# Binder mutations at the surface of a ubiquitin-like domain

The target is a ubiquitin-like domain-containing protein from Bacillota.

Target sequence: MILVDVEVPVMGKTYDVQIDETVPVKEIAGQIRDMICLQEQCGILGGQENLTLWDVQRQQCLMGEHTAKEYEITTGTRLMLV

Starting minibinder sequence: SRELLKKALKEVEKRAKRHQRDTEEAVKRMKKVVEKVEDEEEKKKAKEELQKGLKSIKATQDYFDELIKILKELLQ

Predicted complex (target, then binder):
């Protein structure tokens, strides 16, 4: 488990999110979506199956089938969910 | 009340504008990432992720557009 900052342009907010770095990025993106929908009590992201994760600092596109660990994502990494 | 609907419309339009600005910046950042990929197979995969991000942005833009449409219809 690591703590990352997730910028979500659709929401205009950045969230502190605890993630399991051994889980595929696609599952991480869905978990972040679900947490945001619950926390904000809104459905603006609900049902989005095509959310993508990007490492803002390293300017990397994170492929959904790989894990965050494979991209060396650690606590304090800033991600962008789009 | 009609005044509450007008306030709601103004707030939604303000949020829609902020959303458009923030997502346009996100698109620029995603495109810059894709542009830097040198391996052609990896670049193709990154372009596919860019298209997914664009589709996600479009879906939320449609959400704001529909909400604005409904509020304007209620005010007519």
């Amino acid at each position: 488990m690591i703590l990352v900052d997730v910028e979500v342009p659709v929401m205009g907010k950045t969230y502190d999110v605890q993630i399991d770095e051994t889980v595929p990025v696609k599952e991480i993106a869905g978990q972040i979506r679900d947490m945001i929908c619950l926390q904000e009590q809104c459905g603006i992201l609900g049902g989005q199956e095509n959310l993508t994760l990007w490492d803002v600092q390293r300017q990397q596109c994170l492929m959904g089938e790989h894990t965050a660990k494979e991209y060396e994502i650690t606590t304090g990494t800033r991600l962008m969910l789009v | 009340s009609r005044e509450l609907l007008k306030k709601a419309l103004k707030e939604v339009e303000k949020r829609a504008k902020r959303h458009q600005r923030d997502t346009e910046e996100a698109v620029k950042r995603m495109k810059k990432v894709v542009e830097k990929v040198e391996d052609e197979e990896e670049k193709k995969k990154a372009k596919e992720e860019l298209q997914k991000g664009l589709k996600s942005i479009k879906a939320t833009q449609d959400y704001f557009d529909e909400l604005i449409k409904i509020l304007k219809e209620l005010l007519q």

All structures and binding effects here are computed predictions, not measurements.

## The first helix and its neighbors

Assuming the binder were built with valine in place of Arg18 and alanine in place of Asp22, would it beat the starting design? Probably not; they are predicted to be even. Both positions lie in the first helix. Neither side chain at 18 keeps a steady contact, and Ala22 rests on the target's Pro9 as aspartate does, suggesting that this contact needs no charge. The starting design remains the current lead.

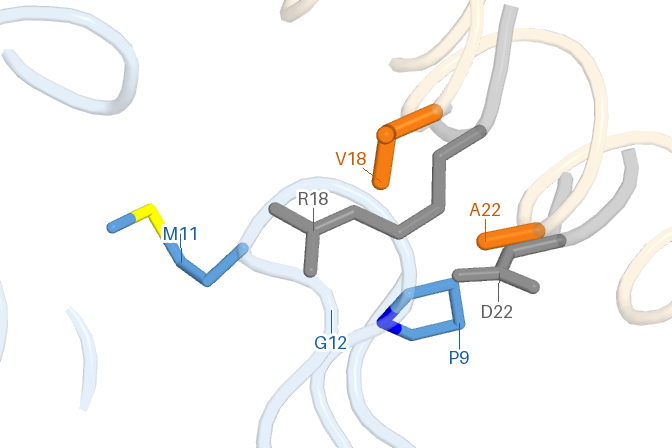
Binder Ala22 and Val18 by target Pro9, Met11 and Gly12, with old side chains gray, new ones orange and target residues blue. Here and below, any dashes link polar atoms that lie close in one sampled model; the description keeps to bonds found in a majority of the models.

How does a design with proline in place of Val34, glutamine in place of Leu50 and asparagine in place of Tyr63 rank against the current lead? The lead is predicted to bind far more strongly. In it, Val34 meets the target's Trp54, while on the second helix Leu50 grazes that ring and Tyr63 covers the target's Ile44. The variant finds no reliable placement. Proline disrupts helices and the other mutations remove nonpolar surface, so any could contribute.

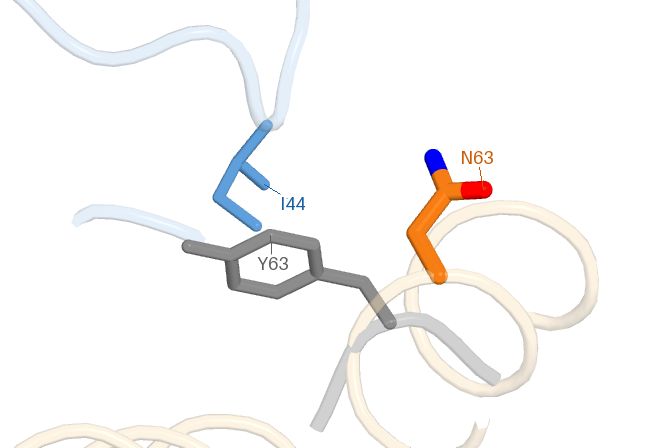
Asparagine in place of binder Tyr63, beside target Ile44.

Is predicted binding enhanced by threonine in place of Lys32 and tyrosine in place of Lys52? No, it is greatly diminished in the model. Lys32 in the first helix only brushes the target's Gln59, while Lys52 in the second lies along the target's Asn50 and Thr52. The variant docks differently, with neither new residue in steady contact. A rigid ring may substitute poorly for flexible Lys52, but that mutation is not tested alone.

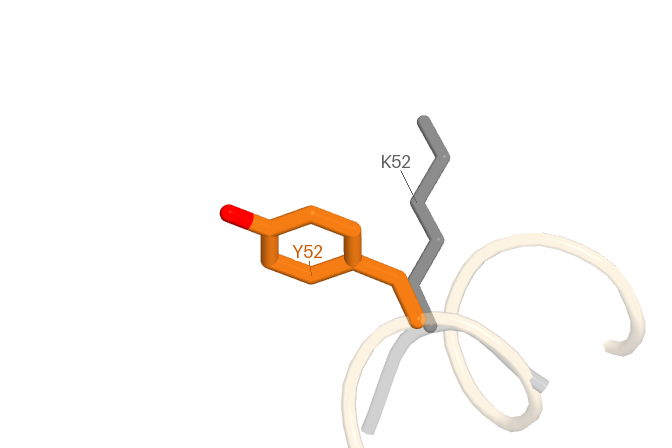
Tyrosine in place of binder Lys52, with the old binder laid onto the new pose.

Do valine in place of Ala26, tyrosine in place of Arg29 and tyrosine in place of Met30 compromise recognition of the target? Yes, severely, according to the prediction. In the lead, Ala26 sits against the target's Pro9 and Met80, Arg29 forms a salt bridge with its Glu7, and Met30 packs against its Trp54 and Val82. These contacts vanish as the binder docks another way, perhaps because the bulkier trio cannot fit.

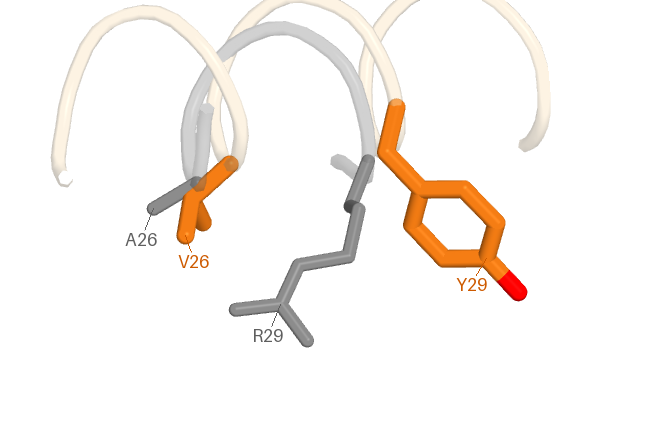
Binder Tyr29 and Val26, with the old binder laid onto the new pose.

## Around the target's Pro9 and Val10

If the binder had glutamine in place of Arg15, would it beat the current lead? Most likely, yes: predicted binding improves, and this design becomes the lead. Neither residue at this first-helix position touches the target steadily, but the binder's Arg18 gains hydrogen bonds to the backbone of the target's Pro9 and Val10. Removing a positive charge one turn away may let Arg18 settle there.

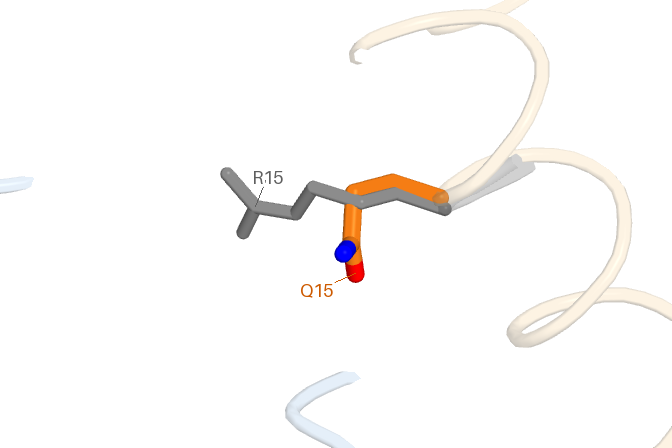
Glutamine in place of binder Arg15.

Which is predicted to bind more strongly, the current lead or a design with isoleucine in place of Asp22 and leucine in place of Ala46? The lead, by a wide computed margin. Its Asp22 touches the target's Pro9, and its second-helix Ala46 touches the target's Cys61. The variant has no dependable pose. Branched side chains may crowd these close contacts, though either mutation could be responsible.

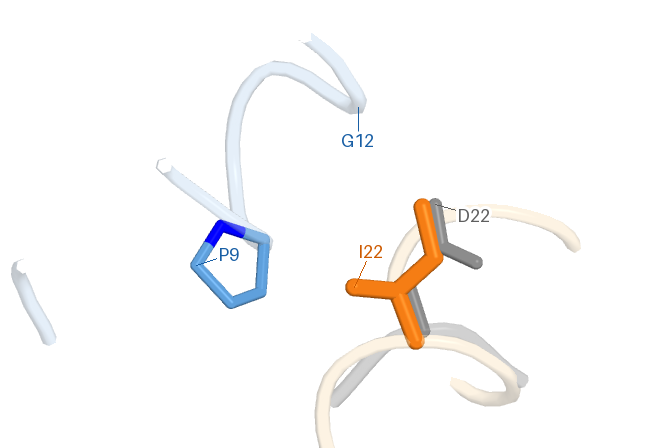
Isoleucine in place of binder Asp22, laid onto the earlier pose near target Pro9 and Gly12.

Is modelled binding enhanced by glutamate in place of Asp22, serine in place of Ala26 and alanine in place of Val34? No, it is expected to fall sharply. Glu22 and Ser26 keep their predecessors' partners, but Ala34 no longer reaches the target's Trp54, and the binder's Arg18 loses its backbone hydrogen bonds. Reduced packing, or a hydroxyl in a nonpolar spot at 26, might explain the drop.

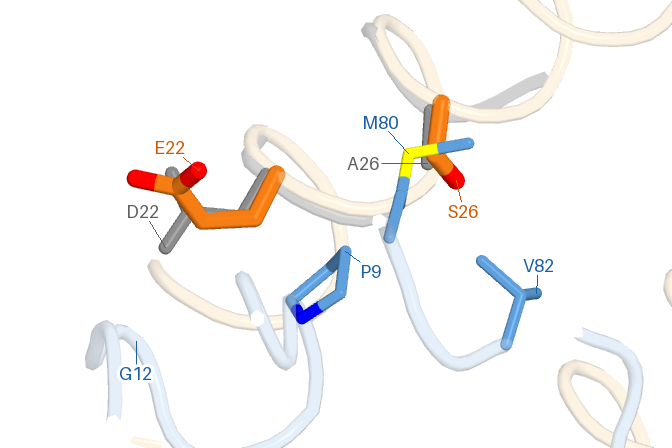
Binder Ser26 and Glu22 beside target Pro9, Gly12, Met80 and Val82.

## The strands around the target's Trp54

Do asparagine in place of His19 and alanine in place of Val33 compromise recognition? No, predicted recognition is unaffected, and the lead stays. In the first helix, Asn19 trades packing on the target's Val10 for a hydrogen bond to its backbone. Ala33 keeps the target's Trp54 and Gln60 but loses Gln59 and Cys61. The binder's Arg18 lets go, while its Lys36 bonds to the backbone of the target's Arg58, so gains may offset losses.

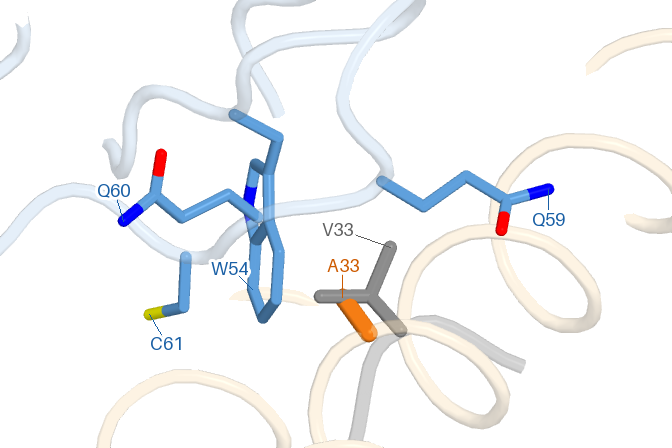
Alanine in place of binder Val33, by target Trp54, Gln59, Gln60 and Cys61.

Would a design with methionine in place of Ala26, asparagine in place of Val33 and leucine in place of Glu49 beat the current lead? Probably not; it is predicted to fall far short. The binder shifts, and Met26 leaves the target's Pro9 for Trp54 and Val56. Asn33 swaps broad packing for hydrogen bonds with the target's Gln59, while second-helix Leu49 loses the target's Thr52 and Trp54. The binder's Arg29 salt bridge also breaks. The new contacts apparently cannot make up for the old fit.

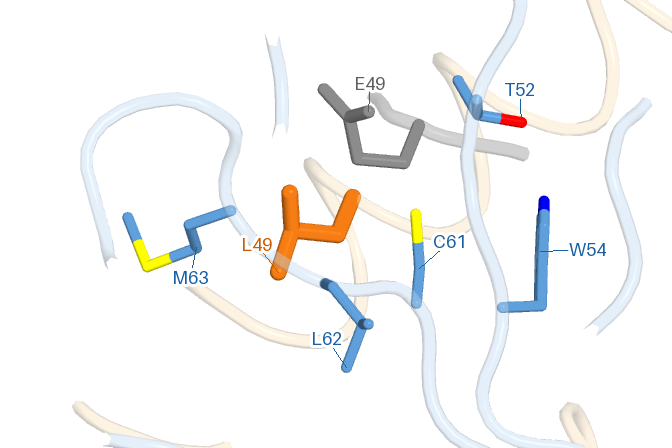
Leucine in place of binder Glu49, by target Thr52, Trp54, Cys61 and Met63.

How does asparagine in place of Glu49, alone, rank against the current lead? The lead is modelled as binding far more strongly. Glu49 stretches across the target's Thr52, Trp54, Cys61 and Met63, whereas Asn49 makes no steady contact and the binder docks differently. This single mutation shows that the position matters, probably through glutamate's reach, although charge changes too.

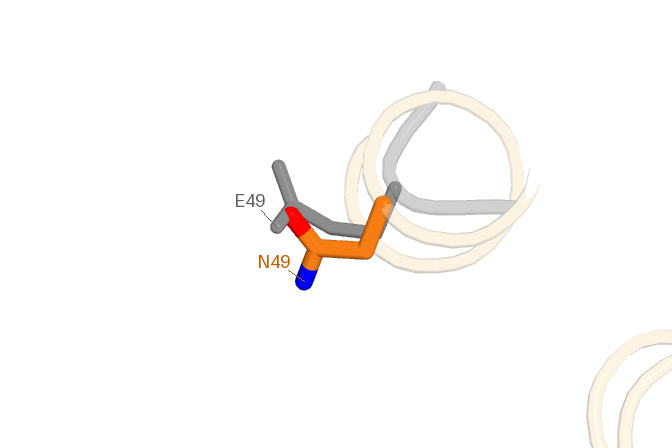
Asparagine in place of binder Glu49, with the old binder laid onto the new pose.

Is computed binding enhanced by isoleucine in place of Val33 and asparagine in place of Ser56? Yes, it is predicted to improve, and both mutations carry forward in the new lead. Ile33 keeps valine's partners with a larger nonpolar surface. On the second helix, Ser56 only skims the target, but Asn56 packs against its Gln48 and Val82 and hydrogen-bonds to Gln48 and the backbone of Asn50 and Val82. Either mutation may supply the gain, which comes despite losing the binder's Arg18 bonds.

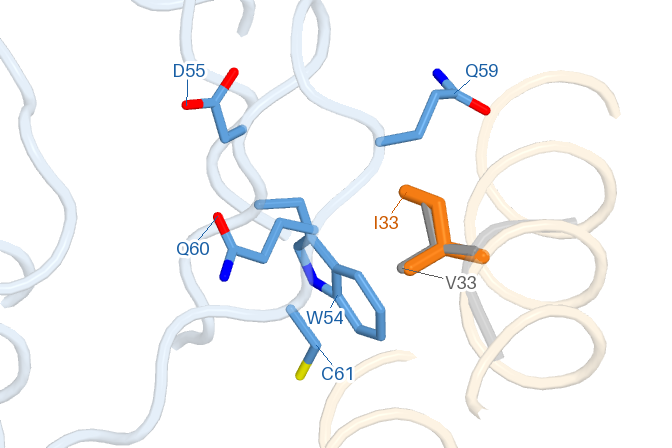
Isoleucine in place of binder Val33, by target Trp54, Gln59, Gln60 and Cys61.

## Across the face and out to its edges

Does isoleucine in place of Phe64 compromise recognition? No, it is predicted to be unaffected, so the lead stays. Late in the second helix, Phe64 just grazes the target's Ile44, and Ile64 packs against it. This edge seems to accept either nonpolar shape.

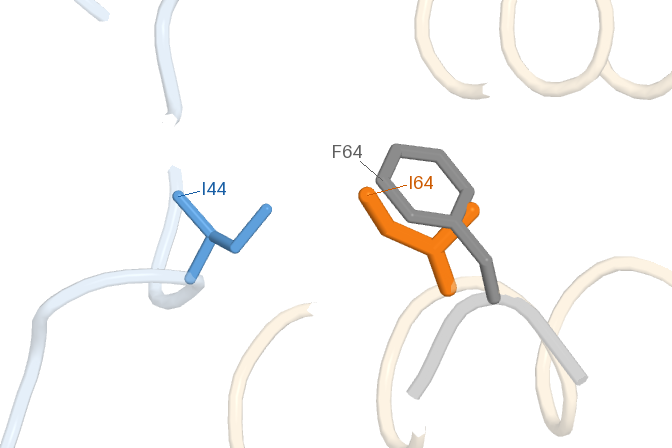
Isoleucine in place of binder Phe64, beside target Ile44.

If the binder carried tyrosine in place of Ala26, aspartate in place of Glu42 and tyrosine in place of Lys45, would it beat the current lead? Probably not; its predicted binding is far weaker. Tyr26 hydrogen-bonds to the target's Glu7. On the second helix, Asp42 remains marginal and Tyr45 keeps the target's Met63 while bonding to the backbone of its Gly64. However, the binder's Asp22 and Thr23 lose the target's Pro9, and His19 loses its Val10. The ring at 26 may prop the helix away.

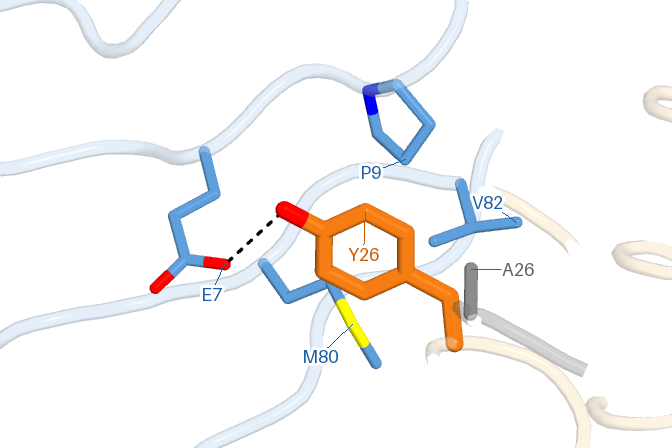
Tyrosine in place of binder Ala26, by target Glu7, Pro9, Met80 and Val82.

Which is expected to bind more strongly, the current lead or a design with tyrosine in place of Arg29, leucine in place of Ile33 and serine in place of Glu49? The lead, by far, in the prediction. Tyr29 exchanges the salt bridge for hydrogen bonds to the backbone of the target's Asp55 and Val56. Ser49 retains only the target's Trp54, and the binder's residues 33, 46 and 49 all lose the target's Cys61. Uncovering that patch is a plausible cause, consistent with the earlier shortening at 49.

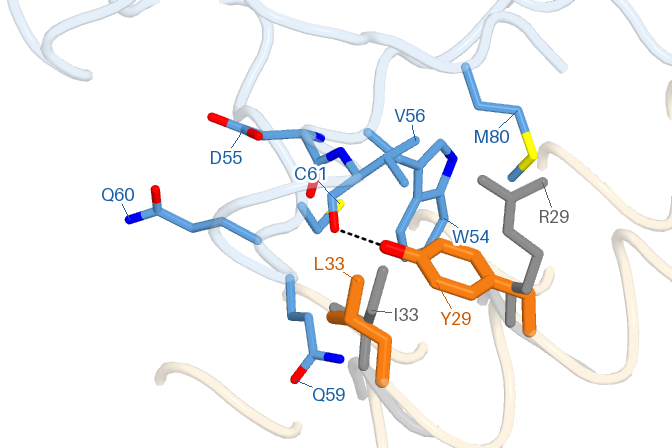
Binder Leu33 and Tyr29 by target Trp54, Asp55, Val56, Gln59, Cys61 and Met80.

Is predicted binding enhanced by alanine in place of His19, leucine in place of Arg29 and alanine in place of Thr60? Yes, it improves in the model, making this design the lead. Leu29 gives up the salt bridge but packs against the target's Val56, Gln59 and Met80. Ala19 and second-helix Ala60 both keep the target's Val10, though Ala60 loses its Ile44. The binder's Gln15 now bonds to the backbone of the target's Met11. Together, the smaller, nonpolar side chains may allow a closer fit.

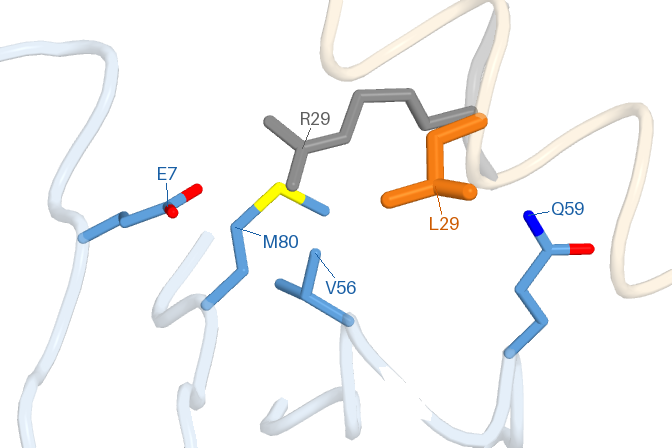
Leucine in place of binder Arg29, by target Glu7, Val56, Gln59 and Met80.

Do isoleucine in place of Gln15, leucine in place of Ala19 and asparagine in place of Ala60 compromise recognition? Yes, predicted recognition suffers. Ile15 cannot make glutamine's hydrogen bond. Leu19 and Asn60 still touch the target's Val10, and Asn60 adds a bond to its Gln48, but the binder's Thr23 loses the target's Pro9 and Val10. Extra bulk may push the helices off this spot.

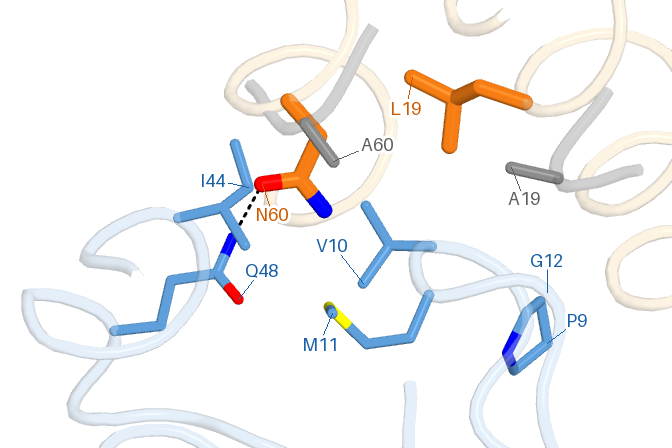
Binder Asn60 and Leu19 by target Pro9, Val10, Ile44 and Gln48.

Assuming isoleucine were built in place of Lys45, would that design beat the current lead? Probably not; predicted binding is even, and the lead stays. Both side chains rest on the target's Met63, although the binder's Glu49 loses that contact in the variant. Lysine's hydrocarbon stem seems sufficient here.

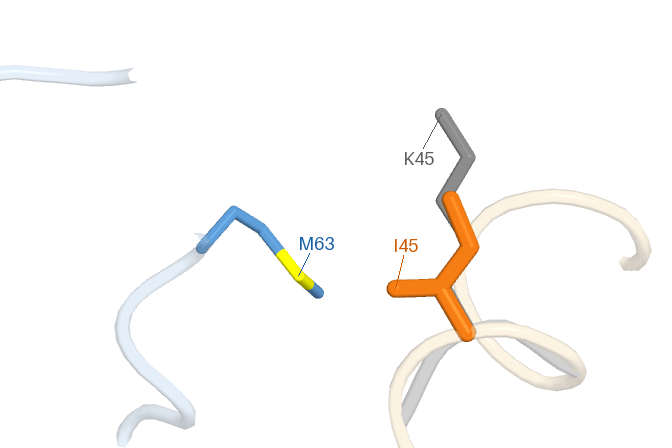
Isoleucine in place of binder Lys45, beside target Met63.

## What the target asks of a binder

The best design overall carries Gln15, Ala19, Leu29, Ile33, Asn56 and Ala60. It is predicted to bind far better than the start, with a confidently modelled interface.

Final sequence: SRELLKKALKEVEKQAKRAQRDTEEAVKLMKKIVEKVEDEEEKKKAKEELQKGLKNIKAAQDYFDELIKILKELLQ

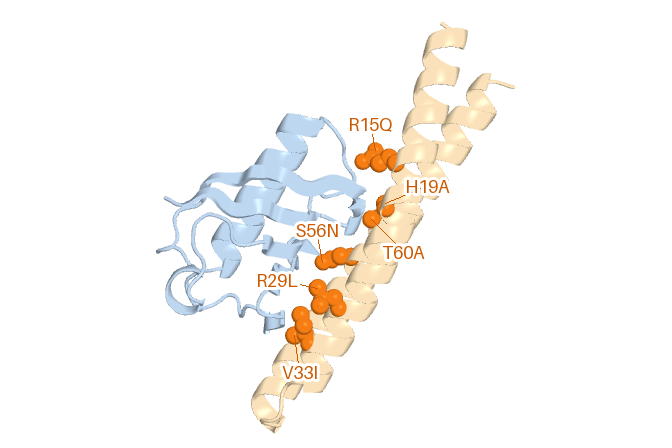
The final complex, with the target pale blue, the binder pale orange and side chains that differ from the start as orange spheres.

The predictions favor nonpolar cover for the target's Trp54 and nearby strands, supplied by the binder's Leu29, Met30, Ile33 and Val34, with Ala46 and the long Glu49 against the target's Cys61. Around the target's Pro9 and Val10, they favor small binder residues at 19, 26 and 60. The binder's Gln15 and Asn56 offer neutral amides to the target's backbone, while its Lys52 and Tyr63 cover the target's Thr52 and Ile44. Binder positions 45 and 64 tolerate isoleucine, and the salt bridge to the target's Glu7 appears dispensable.

The predictions argue most directly against shortening the binder's Glu49. They also disfavor enlarging Ala26, placing tyrosine at 29 and replacing Val34 with proline or alanine, though these mutations appear only in combinations. Above all, they favor preserving close packing, since new hydrogen bonds repeatedly accompany weaker predicted binding when that packing is lost.